# Side-chain swaps in a minibinder against SarZ

The target was the HTH-type transcriptional regulator SarZ.

Target sequence: MKNSKKYDSLKLSNQVCFPLYACSKEIVSQYTPYLKKLGLTYTQYIVMMVMWEDVSVSSRDLAAKVHLDYGTLTPVLKKLESIGYITRKRDPEDERLLILELTDKGEAIKDEALKIPPCIASCVGLNEEEFKMLYILTYKALNNMEGRKQ

Starting minibinder sequence: SEDSLFGMSPAELEEALLGMFRYHFRTRRRLKRLMERFGATPENFDRFFRALWRKMAPALRRMLRRGRNLSEMIDALEDILRDFRRRGGYRQ

In silico complex, binder last:
Amino acid sequence: MKNSKKYDSLKLSNQVCFPLYACSKEIVSQYTPYLKKLGLTYTQYIVMMVMWEDVSVSSRDLAAKVHLDYGTLTPVLKKLESIGYITRKRDPEDERLLILELTDKGEAIKDEALKIPPCIASCVGLNEEEFKMLYILTYKALNNMEGRKQ
Amino acid sequence: SEDSLFGMSPAELEEALLGMFRYHFRTRRRLKRLMERFGATPENFDRFFRALWRKMAPALRRMLRRGRNLSEMIDALEDILRDFRRRGGYRQ
């Protein structure tokens, strides 16, 4: 019995971080039927949410906001440009960076996207207090992990 | 029970909110600009927030209870920051 408890921390059901992983995957999958109607993947959608708010943003700032490295972000931006939702231009002051701007077409689909957040919230099924607690704790954890560097 | 919110003691809530607001201060233009108007900087952020919490914890708790999302909390925060400034604000 004592030796079997030695490895309790290696049991999946005792891993406090596993439900965060599993919940994240399931939430993203719940977006699929709604985003298909807009022609967007989940990653393209979170980029558009930044663009709807900021209208104009550098590629560096965008990458930080959506937690993607530049290599991952580039094909996402190329796709959004190709369907006409954003434009991409070199920053005249730093040619390594792009300035991303929302187009009229990209702005116009914002109304179609309004339905998505309430539907996803309904699928998750937490009450308002539970959502706030989860929101506060997950951003605290995210901030702590980003603040730690060797 | 009245000292807790979301199952957290006041001290636990302070730490959680500090982390959350520090993250958004770095990444959300609206929050950053608002808090900078009242003296927050990247360098003083932790000290600023702890001073804000010390003077304004009841108002910050009401903001958390009533705000349905971050946008509504930021809407309420401007009045809280004005009241904080009237009470001496952040000094140092």

All structures and outcomes below were computed by structure prediction, and none was measured.

1. The first trial swapped R to N at position 28 of the binder, and predicted binding was stronger. The starting design had no reliable placement on the target, whereas the variant settled with its loop residue N28 hydrogen-bonded to target E53. A shorter polar side chain may have suited this spot better than the long, charged arginine. The variant became the baseline, the design on which further swaps were made.

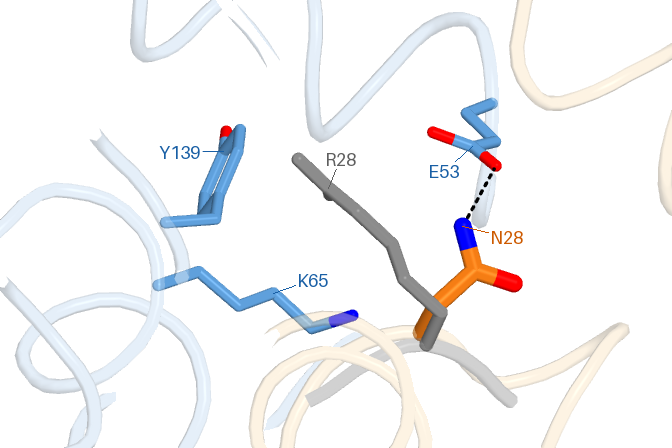
The R to N swap at position 28 is shown with target E53, K65 and Y139, with the old side chain in gray, the new one in orange and target residues in blue. Each close-up shows one of several predicted models, with close polar atoms joined by dashes; the discussion ignores those that don't recur across predictions.

2. With A to F at position 16, computed binding went down sharply. In the binder's first helix, A16 had only grazed target I136 and K140, and with F16 the binder could not be placed with confidence. The light contact probably marked a gap too narrow for an aromatic ring. The baseline kept A16.

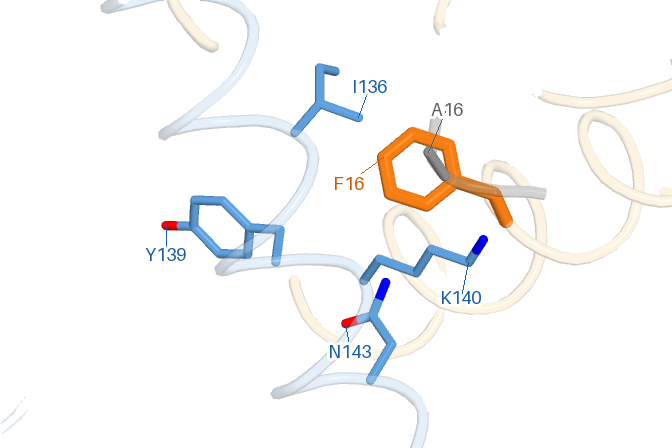
The A to F swap at position 16 is shown with target I136, Y139, K140 and N143.

3. Swapping N to H at position 28 left predicted binding essentially unchanged. Histidine hydrogen-bonded to target E53, as asparagine had. Both side chains can donate a hydrogen bond to a carboxylate, which may explain why they served about equally well. N28 stayed in the baseline.

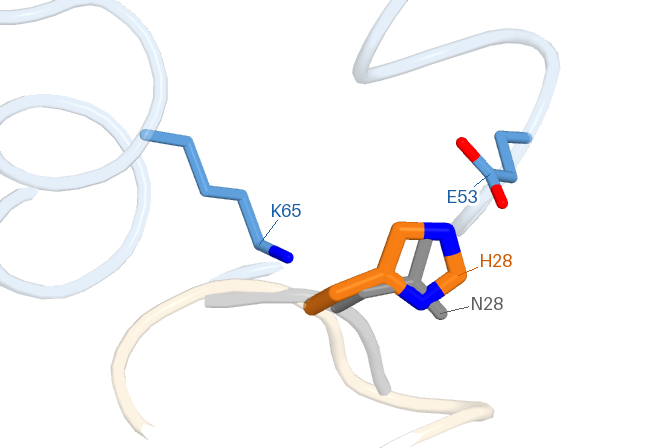
The N to H swap at position 28 is shown with target E53 and K65.

4. The variant with H to Q at position 24 was predicted to bind more weakly. Binder H24, in the first helix, had hydrogen-bonded to target Y135 and rested against target Y139, while the variant had no dependable binding mode. Glutamine can form hydrogen bonds too, so the shape of the histidine ring may have mattered beside these tyrosines. The swap was dropped.

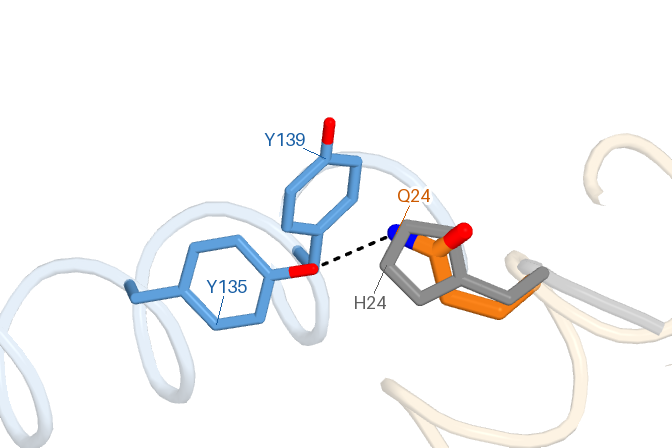
The H to Q swap at position 24 is shown with target Y135 and Y139.

5. After A to G at position 16, computed binding stayed about level. Glycine brushed target I136 and K140 much as alanine had. The methyl group apparently contributed little, and small size seemed to be the main requirement here. The baseline was not altered.

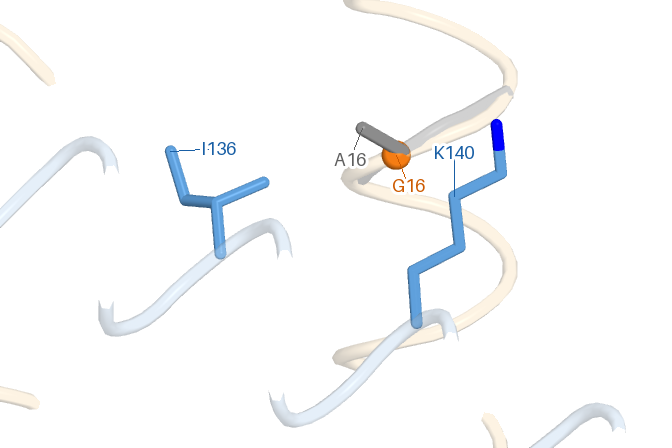
The A to G swap at position 16 is shown with target I136 and K140.

6. This trial combined L to D at position 17, R to T at position 22, N to T at position 28 and R to P at position 66. Predicted binding was greatly reduced. In the baseline, binder L17 and R66 had lightly touched target I136 and K132, respectively, binder R22 had lain against target N143, and binder N28 had hydrogen-bonded to target E53. The variant's placement was uncertain. A charge beside a nonpolar isoleucine or a proline in the third helix could have been costly, but no swap could be singled out, and none was kept.

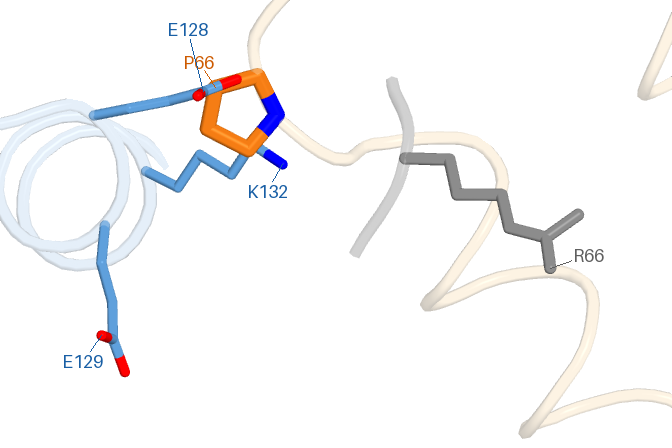
The R to P swap at position 66 is shown with target E128, E129 and K132, with the variant laid onto the baseline's pose.

7. Swapping H to K at position 24 made predicted binding weaker. The histidine's hydrogen bond to target Y135 and its packing with target Y139 gave way to a poorly defined complex. Lysine, like glutamine, is flexible and has no ring, which supported the idea that histidine's geometry mattered. H24 was retained.

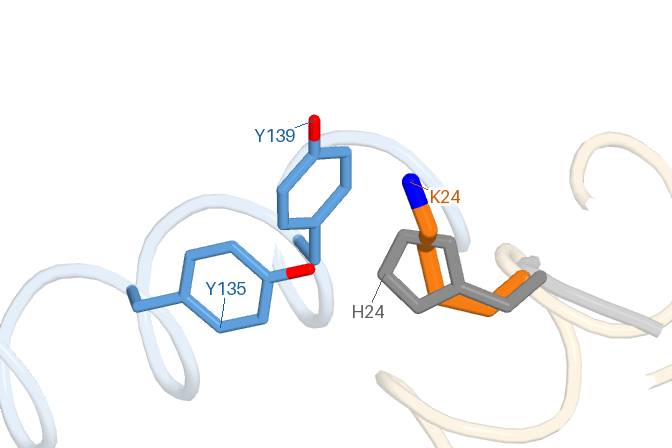
The H to K swap at position 24 is shown with target Y135 and Y139.

8. With A to M at position 16, the design was predicted to bind much more weakly. Alanine had sat at the edge of target I136 and K140, but no convincing arrangement emerged with methionine. Even a flexible side chain was apparently too large for this space, and the swap was discarded.

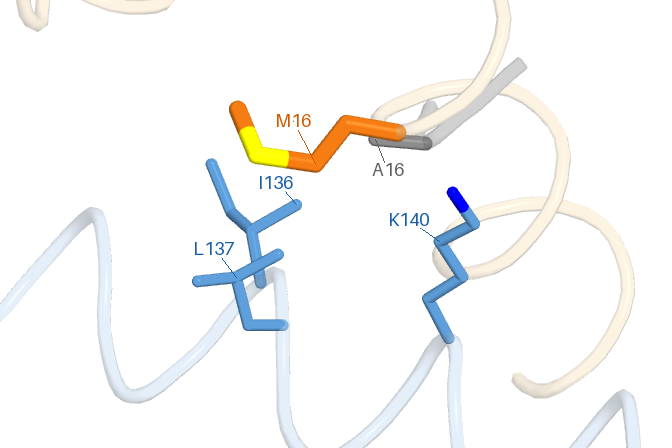
The A to M swap at position 16 is shown with target I136, L137 and K140.

9. This trial combined L to F at position 17, R to D at position 22, Y to F at position 23 and R to A at position 65. Computed binding went down. Binder Y23 had hydrogen-bonded to target H67 and packed against target H67, Y139, L142 and N143. Binder L17 had skimmed target I136, binder R22 had leaned on target N143, and binder R65 had made a backbone hydrogen bond to target K132. With no trustworthy structure for the new complex and several swaps at once, the cause remained open. The baseline stood.

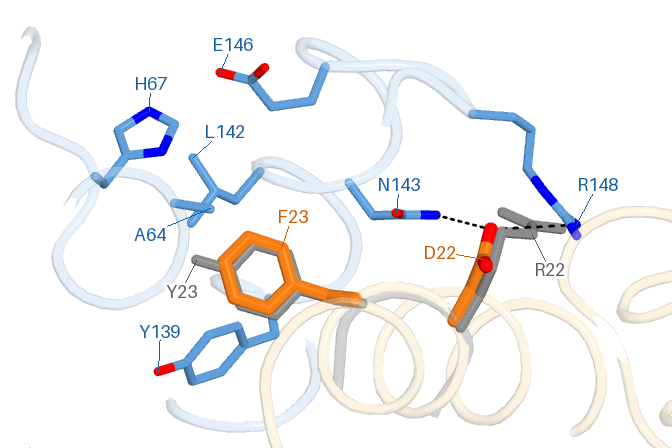
The swaps of Y to F at position 23 and R to D at position 22 are shown with target residues including H67, Y139, L142, N143 and E146.

10. The swaps here were F to Y at position 6, Y to T at position 23, H to W at position 24 and R to Y at position 26. Predicted binding was far weaker. The binder's loop residue F6 had nestled against target E129, K132, M133 and I136, and binder R26 had formed a salt bridge with target E146. Binder Y23 and H24 had both packed against target Y139. The variant found no clear position on the target. Losing the ring at 23, enlarging the ring at 24 or removing the charge at 26 might each have hurt, but their effects were not separated. All were dropped, along with the swap at 6.

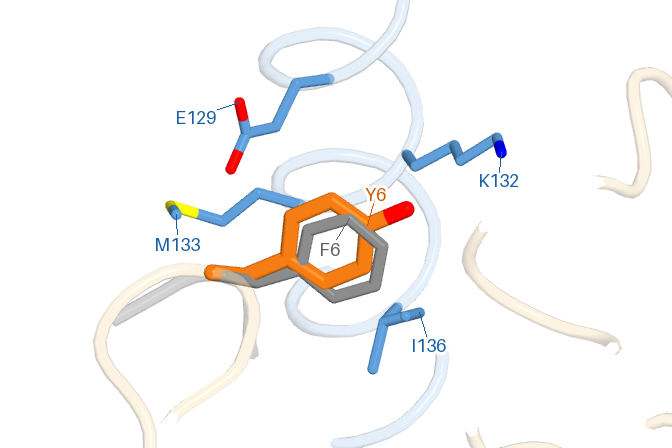
The F to Y swap at position 6 is shown with target E129, K132, M133 and I136, with the variant laid onto the baseline's pose.

11. Following G to T at position 19, computed binding went down steeply. In the binder's first helix, G19 had made only faint contact with target Y139, K140 and N143, and the threonine variant could not be reliably positioned. Glycine probably allowed the helix to approach more closely than a branched side chain would permit. G19 remained.

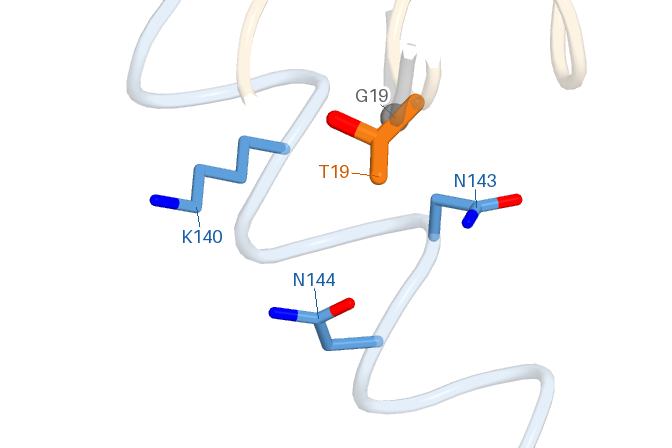
The G to T swap at position 19 is shown with target K140, N143 and N144.

12. Swapping A to Y at position 16 greatly reduced predicted binding. Alanine's light touch on target I136 and K140 was replaced by an unsettled complex. Phenylalanine, methionine and tyrosine had now behaved alike while glycine was tolerated, a pattern best read as a limit on size. The baseline kept alanine.

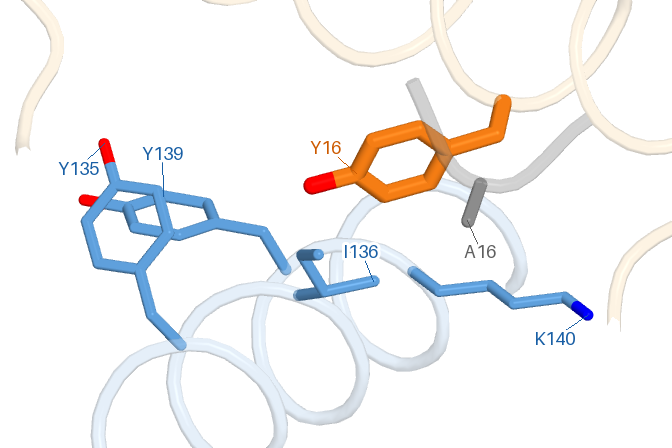
The A to Y swap at position 16 is shown with target Y135, I136, Y139 and K140.

13. With Y to F at position 23 as its only swap, the binder was predicted to bind more weakly. Tyrosine had hydrogen-bonded to target H67 while packing against it and target Y139, L142 and N143. Phenylalanine kept the ring but gave no secure binding mode. Because the residues differ only by a hydroxyl, that group appeared useful in this baseline, perhaps through the bond to H67. Y23 was kept.

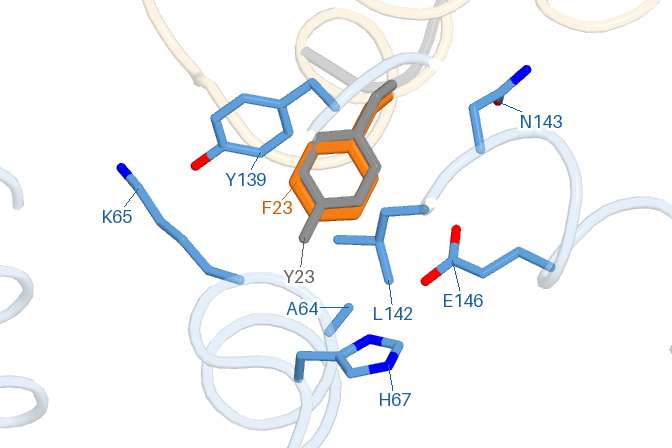
The Y to F swap at position 23 is shown with target residues including H67, Y139, L142, N143 and E146.

14. This trial combined F to L at position 6, R to T at position 29, L to F at position 70 and A to L at position 76. Predicted binding was improved. Binder L6 still lay against target E129, K132 and M133, though no longer I136. In the second helix, binder R29 had packed against target D54 and hydrogen-bonded to the backbone of target D54 and S56, whereas T29 hydrogen-bonded to target D54 and K65. In the fourth helix, binder F70 packed against target Y135, which L70 had scarcely reached. Position 76 had no persistent target contact before or after, and binder M8 lost its contact with target L137. The aromatic packing and rearranged hydrogen bonds were plausible contributors, but no swap was isolated. All four entered the baseline.

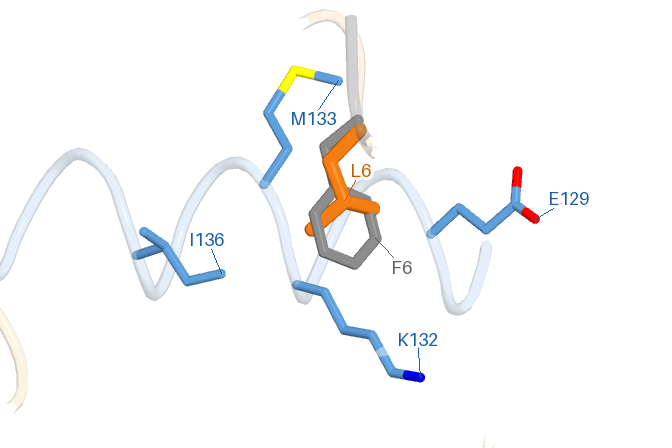
The F to L swap at position 6 is shown with target E129, K132, M133 and I136.

15. With R to G at position 22, the design was predicted to bind much more tightly. Binder R22 had packed against target N143. Glycine hardly touched that residue, but binder R26, a helical turn away, gained a hydrogen bond to it. Removing the long side chain may have made room for R26 or let the helix seat better, outweighing glycine's usual cost to helix stability. G22 was carried forward.

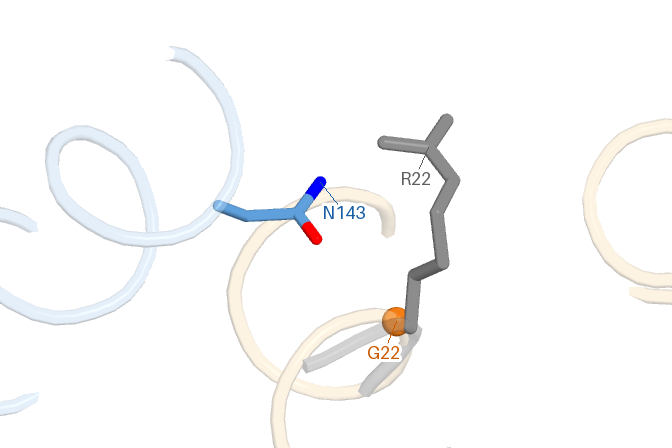
The R to G swap at position 22 is shown with target N143.

16. Swapping M to S at position 73 left predicted binding about the same. In the binder's fourth helix, M73 had rested on target K132, while the shorter serine made no lasting contact with the target. That packing therefore seemed dispensable. The baseline retained M73.

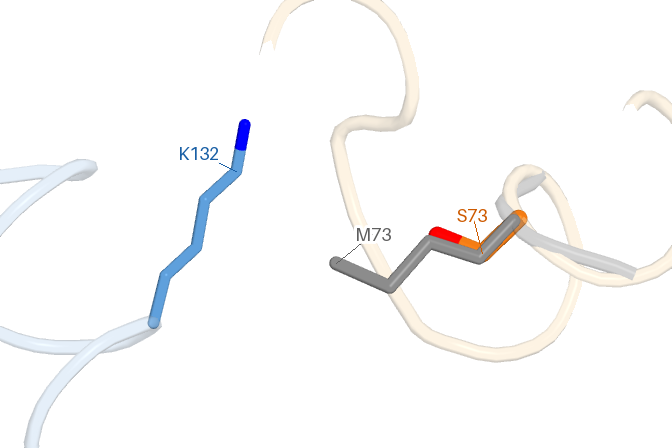
The M to S swap at position 73 is shown with target K132.

The best design was the baseline reached in trial 15, carrying L6, G22, N28, T29, F70 and L76. It had a confidently modelled interface and was predicted to bind much more tightly than the starting design.

Final sequence: SEDSLLGMSPAELEEALLGMFGYHFRTNTRLKRLMERFGATPENFDRFFRALWRKMAPALRRMLRRGRNFSEMIDLLEDILRDFRRRGGYRQ

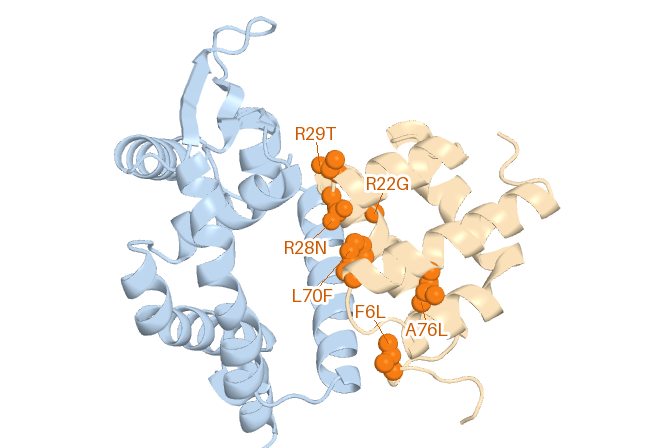
The whole final complex is shown with the target in pale blue, the binder in pale orange and the side chains that differ from the start as orange spheres.

Against SarZ, the predictions favored a binder whose first helix lay close along the target helix spanning Y135 to E146. Nonpolar binder residues L17 and M20 covered target I136, with M20 also reaching target Y135 and Y139. Histidine was preferred at binder position 24, where it hydrogen-bonded to target Y135 and packed against target Y139. Tyrosine was preferred at position 23, lying against target Y139, L142, N143 and E146, although its earlier bond to target H67 was not among the final contacts. Around these residues the predictions favored little bulk: alanine or glycine at 16, and glycine at 19 and 22, with binder R26 hydrogen-bonding to target N143.

Beyond that helix, asparagine or histidine was favored over arginine at position 28, though the bond to target E53 was also absent from the final contacts. Binder L6 against target M133, T29 at target D54 and K65, and F70 against target Y135 were supported only as a group, together with L76. Binder L64, R65 and G67 held target K132 through backbone hydrogen bonds, which implied no particular side chain. The predictions argued most strongly against added bulk at positions 16 and 19, and also against replacing H24 with a flexible polar side chain or removing the hydroxyl of Y23.